Scientist: The target is a protein tyrosine phosphatase.

Its sequence is: MKVEEHLKTRVLFVCMGNICRSPTAEAVFRQQVRDAGFEQAFHIDSAGTHDYHEGEPPDERAQQAATRRGYDTRTLRARRVHERDFEHFHYILAMDKANLAILRQECPPQYSHKLGLLMQYSRRFSQGVEEVPDPYFGGRQGFEHVLNMVEEAGQELLNRICQEKNIGTSLLGKR

The starting binder is: MSEEEYIRILRELRREFRRARSLEDLREIAEEVMRVMREVVYNRRLRSIAHELYMLLRDEYKRRREEAAR

A model of the two together, with the target as the first chain:
Amino acid sequence: MKVEEHLKTRVLFVCMGNICRSPTAEAVFRQQVRDAGFEQAFHIDSAGTHDYHEGEPPDERAQQAATRRGYDTRTLRARRVHERDFEHFHYILAMDKANLAILRQECPPQYSHKLGLLMQYSRRFSQGVEEVPDPYFGGRQGFEHVLNMVEEAGQELLNRICQEKNIGTSLLGKR
Amino acid sequence: MSEEEYIRILRELRREFRRARSLEDLREIAEEVMRVMREVVYNRRLRSIAHELYMLLRDEYKRRREEAAR
Repeated sequence: MKVEEHLKTRVLFVCMGNICRSPTAEAVFRQQVRDAGFEQAFHIDSAGTHDYHEGEPPDERAQQAATRRGYDTRTLRARRVHERDFEHFHYILAMDKANLAILRQECPPQYSHKLGLLMQYSRRFSQGVEEVPDPYFGGRQGFEHVLNMVEEAGQELLNRICQEKNIGTSLLGKR
Repeated sequence: MSEEEYIRILRELRREFRRARSLEDLREIAEEVMRVMREVVYNRRLRSIAHELYMLLRDEYKRRREEAAR
């Protein structure tokens, strides 16, 4: 086992099917971490509360929206949250309250502090924007909204992690 | 709202689903199902029922969207 892996900050994004919201959040956050120069300090993944789409790539509409902004989701495949994830990841961030409720029911009590809503890291959270809505039945606008939300919340998440772990001053210096 | 009331709502939404004629109809029904799912997250029986209906709506929405694109 490499010493580097256990030193990484491990972040898991969770939605229902792992084809629309959580793989988008994964791709966005990975790029934000890479752009900040911290790729080797993070392990980033996504999963679903349900397994209906196990093995499937992200929804083609979600992929198209992500690609228009330069994010690559082509290699991502849906999976269900596994029991091991609760021990393995430091941050387990649900897209909505329904996702979070299922995680709370499945999570061993000693790891429950790892669970939260992604939007808790958004400046918009105090304004009532607490969830990333399911875009499945919406038009193109729904997938663009997901991207807007995960981009904003992801950047604030990265800023907070870097402050807490004293990772690089470049993010803090850019304020 | 009681468990009985949610069951009545989900039954009515399933009837509306059977009569849905457009993608817009399906979207409107799905929005109501998603609202119920959020409200009943801690009731495993209701959550399972709502989730089943949600997945039926998704499958039909995808089918109709794909037909329209041909």

All structures and binding outcomes here are computed predictions, not experimental measurements.

I'm worried p.Met34Gln in the binder might wreck binding. Should I be?

Colleague: No, predicted binding is about the same. Met34, on helix 2, rests against target Asp134, while the more polar glutamine only grazes it. The starting design remains the incumbent.

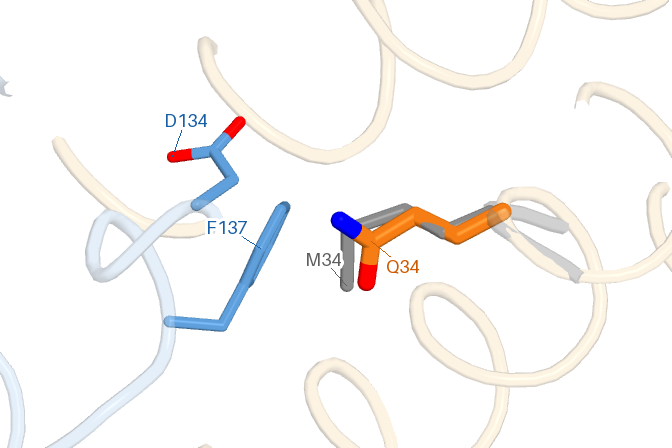
The p.Met34Gln site, with the old side chain in gray, the new in orange, and target Asp134 and Phe137 in blue. Each close-up shows one of several predicted models, with close polar atoms joined by dashes; the discussion ignores those that don't recur across predictions.

Scientist: Can you tell me whether p.Arg44Thr/p.Leu57Lys/p.Arg58Val makes a weaker binder?

Colleague: Yes, far weaker in the prediction. On helix 3, Leu57 meets target Phe137, and Arg58 lies against target Tyr136 and Phe137 while hydrogen-bonding to His53. Arg44 only brushes target Gln105. Adding charge beside an aromatic ring and shortening residue 58 could both hurt, but there is no reliable pose to inspect.

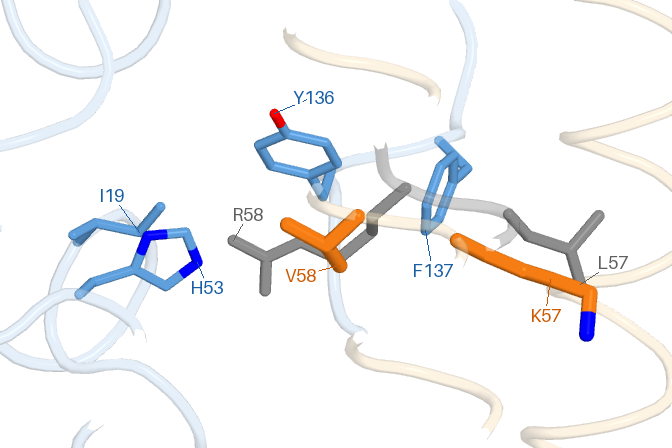
Mutations p.Arg58Val/p.Leu57Lys with target His53, Tyr136 and Phe137.

Scientist: Might p.Ala30Glu/p.Arg38Ala/p.Arg44Leu bind more poorly?

Colleague: Yes, much poorer binding is expected. Both arginines hardly reach the target, whereas Ala30 on helix 2 sits against target Phe137. A larger, charged glutamate may not fit there, though the variant cannot be placed confidently and no mutation is isolated.

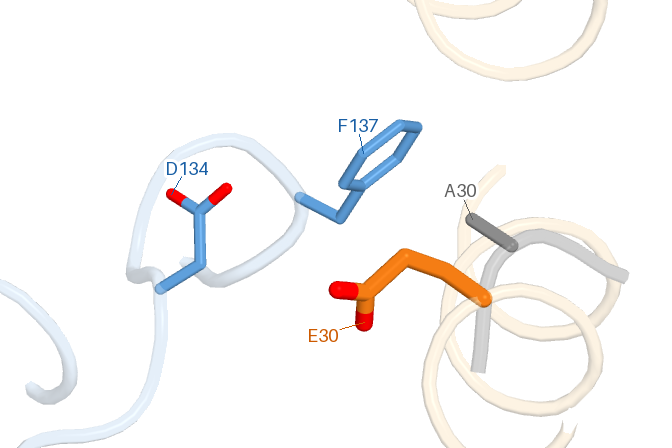
Mutation p.Ala30Glu with target Asp134 and Phe137.

Scientist: Should I worry about p.Tyr42Phe/p.Arg58Lys/p.Arg65Phe?

Colleague: Yes, binding is predicted to worsen greatly. The binder's loop residue 42 loses target Ala101. Lys58 keeps target Tyr136 and Phe137 but misses His53, and Phe65 scarcely reaches target Arg61, which Arg65 touches despite their like charges. New contacts elsewhere apparently don't compensate.

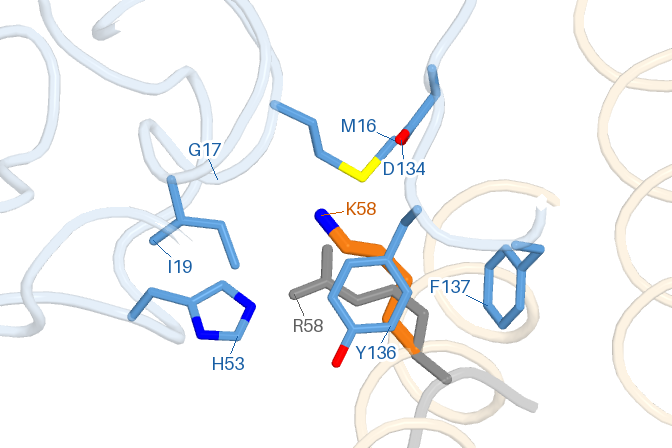
Mutation p.Arg58Lys with target His53, Tyr136 and Phe137.

Scientist: Does p.Tyr61Phe weaken the binder?

Colleague: No, it is modelled as roughly equivalent. Without its hydroxyl, this helix 3 residue loses a hydrogen bond to the backbone of target Phe137, and its contact with target Tyr136 also goes. The ring still lies against Phe137, which may be what matters most.

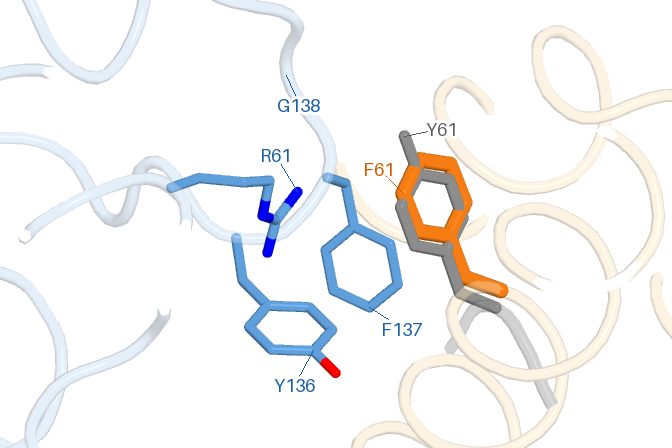
Mutation p.Tyr61Phe with target Tyr136, Phe137 and Gly138.

Scientist: Would you expect poorer binding from p.Arg38Pro?

Colleague: No, similar binding is expected. Arg38, late in helix 2, skims target Glu131, while proline settles against target Lys97 and Ala98. Nearby binder residues gain hydrophobic contacts too, though Met34 leaves target Asp134. The rearrangement brings no clear benefit, so it isn't kept.

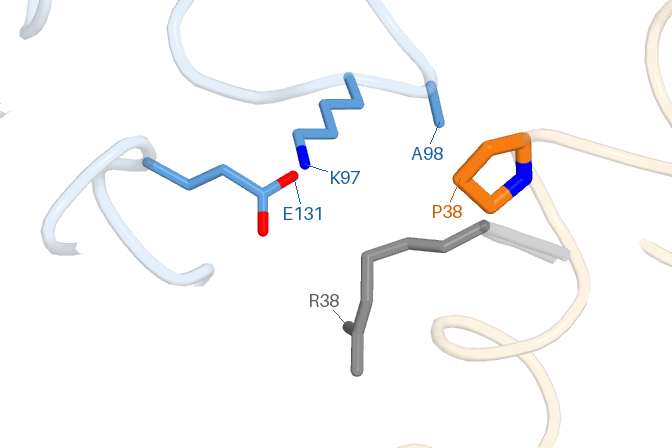
Mutation p.Arg38Pro with target Lys97, Ala98 and Glu131.

Scientist: Could p.Tyr42Phe/p.Arg47Gln/p.Tyr61Trp wreck binding?

Colleague: Yes, predicted binding falls sharply. Arg47 on helix 3 touches target Ile102 and hydrogen-bonds to Gln105, but the shorter glutamine holds neither. Phe42 loses target Ala101, and Trp61 keeps its aromatic neighbours without the backbone hydrogen bond. These losses can't be weighed separately.

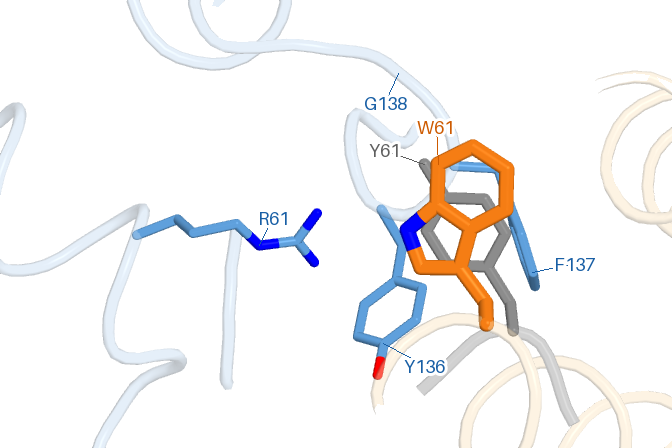
Mutation p.Tyr61Trp with target Tyr136, Phe137 and Gly138.

Scientist: I wonder whether p.Arg58Asn/p.Tyr61Phe/p.Arg65His makes a weaker binder.

Colleague: Yes, a far weaker one is predicted. Asn58 hydrogen-bonds to target Tyr136 but loses His53 and Phe137, Phe61 retains only target Phe137, and His65 has no lasting partner. The binder shifts, and its loop leaves target Ala101. Since p.Tyr61Phe alone is tolerated, the other mutations or the combination are probably responsible.

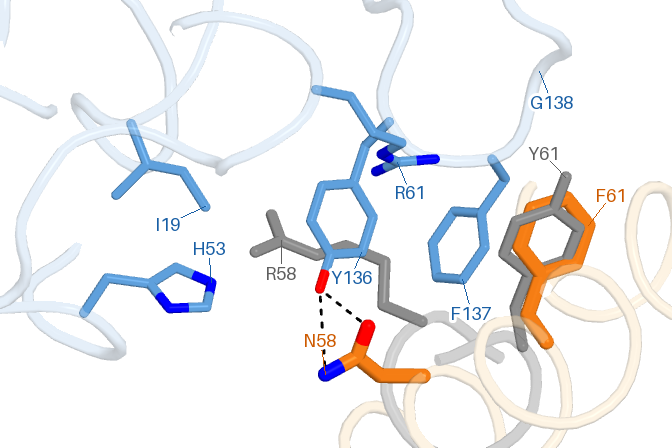
Mutations p.Arg58Asn/p.Tyr61Phe with target His53, Tyr136 and Phe137.

Scientist: Might p.Leu26Met/p.Tyr42Gly/p.Tyr54Pro bind less well?

Colleague: Yes, much poorer binding is expected. Tyr54 spans target Met16 and Phe137 and hydrogen-bonds to Asp134. Proline keeps only Met16 and, lacking a backbone amide hydrogen, may disturb helix 3. Gly42 loses target Ala101, and Met26 on helix 2 loses leucine's faint contact with target Phe137.

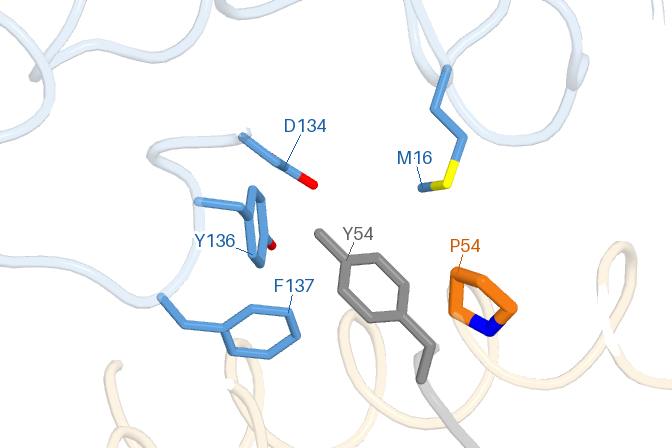
Mutation p.Tyr54Pro with target Met16, Asp134 and Phe137.

Scientist: Is p.Tyr42His/p.Tyr54Lys/p.Arg65Asp cause for worry?

Colleague: Yes, binding is predicted to be far worse. In principle, Lys54 could pair with target Asp134 and Asp65 with target Arg61, yet no trustworthy pose emerges. Losing the Tyr54 ring is a plausible cause, though it isn't isolated.

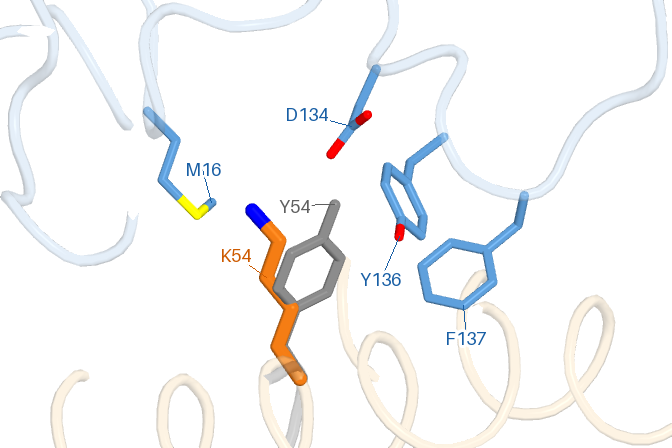
Mutation p.Tyr54Lys, overlaid on the earlier design's pose, with target Met16, Asp134 and Phe137.

Scientist: Does p.Arg58Lys alone give a weaker binder?

Colleague: Not weaker, just about equivalent in the prediction. Also long and positive, lysine here preserves the hydrogen bond to target His53 and the packing against Tyr136 and Phe137. The earlier triple's decline therefore seems to require its other mutations. The incumbent stays.

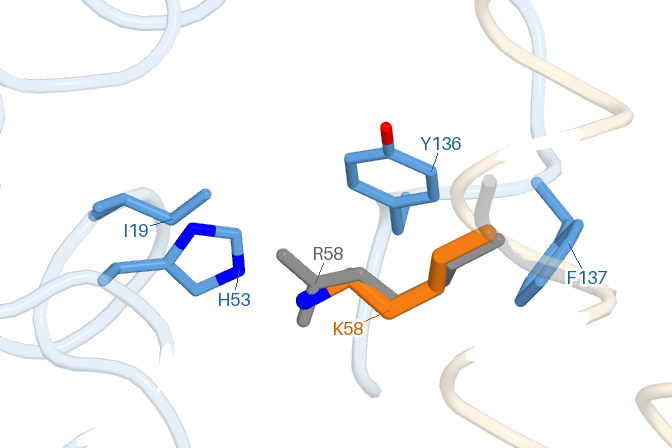
Mutation p.Arg58Lys with target Ile19, His53, Tyr136 and Phe137.

Scientist: Might p.Tyr54Phe/p.Arg58Met/p.Arg65Gln bind more poorly?

Colleague: Yes, poorer binding is expected. Phe54 and Met58 retain most of the packing but lose the hydrogen bonds to target Asp134 and His53, respectively, while Gln65 hardly meets target Arg61. This suggests that polar partners matter alongside hydrophobic cover.

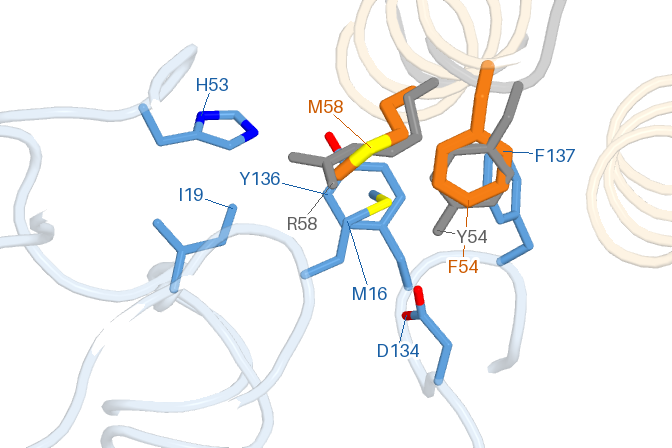
Mutations p.Arg58Met/p.Tyr54Phe with target Met16, His53, Asp134 and Phe137.

Scientist: I'm worried p.Arg27Glu/p.His51Tyr might damage binding. Should I be?

Colleague: No, it is predicted to enhance it, and this variant becomes the incumbent. On helix 3, Tyr51 keeps histidine's contacts with target Met16 and His50 and trades Tyr52 for Ile102. The larger ring may suit that partly hydrophobic patch. Residue 27, on helix 2, touches target Phe137 either way, but its charge reversal could also contribute.

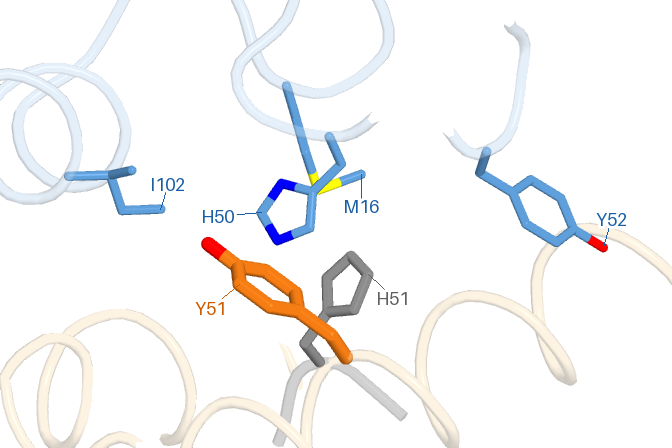
Mutation p.His51Tyr with target Met16, His50, Tyr52 and Ile102.

Scientist: Does adding p.Tyr42Leu make that binder weaker?

Colleague: Stronger, in fact, by prediction, so it is carried forward. In the incumbent, Tyr42 touches target Ala101 and Gln105. Leucine gives up Ala101 but stays against Gln105 and gains a backbone hydrogen bond to it. Perhaps the smaller side chain lets the loop sit more snugly.

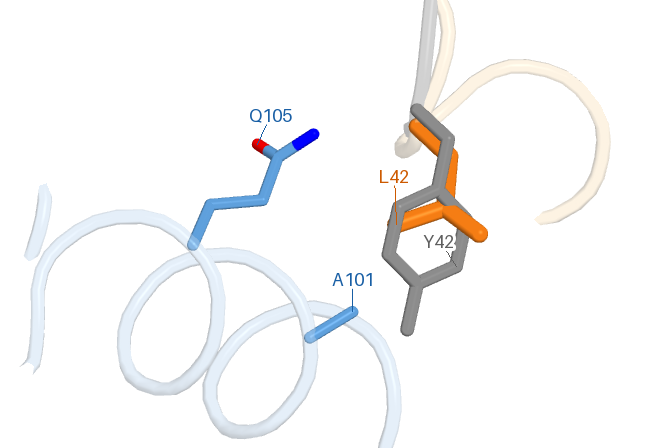
Mutation p.Tyr42Leu with target Ala101 and Gln105.

Scientist: Would p.Arg44Ser be expected to bind less well?

Colleague: Yes, predicted binding is poorer, so Arg44 stays. It only grazes target Gln105, and serine makes no stable contact. However, binder Arg47 also loses its packing against target Ile102, so the effect may be indirect.

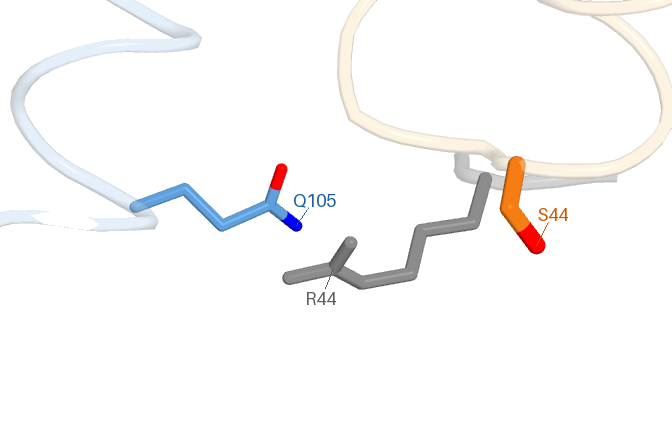
Mutation p.Arg44Ser with target Gln105.

Scientist: Should I worry about p.Arg38Ser/p.Arg47Tyr/p.Arg58His?

Colleague: No, binding is predicted to improve, and all three are kept. Residue 47 leaves target Ile102 and Gln105 to lie against His50 and hydrogen-bond to it. His58 loses target Phe137 but keeps its hydrogen bonds to His53 and Tyr136, adding another to Tyr136. Residue 38 still only brushes target Ala98, while binder Tyr61 gains a hydrogen bond to the backbone of target Gly138. Polar rings may suit these histidine and tyrosine partners, though no single mutation can take the credit.

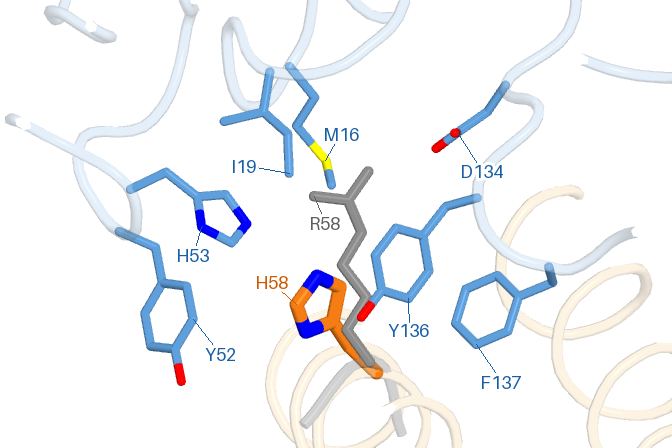
Mutation p.Arg58His with target His53, Tyr136 and Phe137.

Scientist: Which design is best overall?

Colleague: That last variant, predicted to bind far better than the start, with a confidently modelled interface. It carries p.Arg27Glu/p.Arg38Ser/p.Tyr42Leu/p.Arg47Tyr/p.His51Tyr/p.Arg58His.

Its sequence is: MSEEEYIRILRELRREFRRARSLEDLEEIAEEVMRVMSEVVLNRRLYSIAYELYMLLHDEYKRRREEAAR

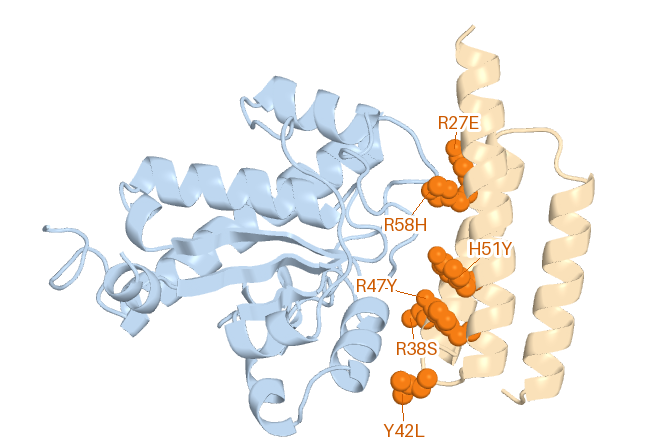
The final complex, with the target in pale blue, the binder in pale orange, and side chains that differ from the start as orange spheres.

Scientist: So what does this target want from a binder?

Colleague: The predictions favor a helix 3 face of rings that both pack and hydrogen-bond. Tyr47 engages target His50, Tyr51 covers target Met16 and His50, and Tyr54 bridges target Met16 and Phe137 while bonding to Asp134. Position 58 seems to want a side chain able to hydrogen-bond to target His53 while touching Tyr136, as histidine, arginine and lysine can.

They also favor surrounding target Phe137 with a small Ala30, a hydrophobic Leu57 and tyrosine or phenylalanine at binder position 61. In the binder's loop, Val41 covers target Ala98, Ala101 and Ile102, and leucine is preferred to tyrosine at 42, with Arg44 retained nearby. Positions 34 and 38 look more forgiving.

They disfavor serine at 44, and combinations that remove the ring at 54, put charge at 30 or 57, or strip the hydrogen bonds to target Asp134 and His53. Those combined mutations are never separated, so each is a caution rather than a firm rule.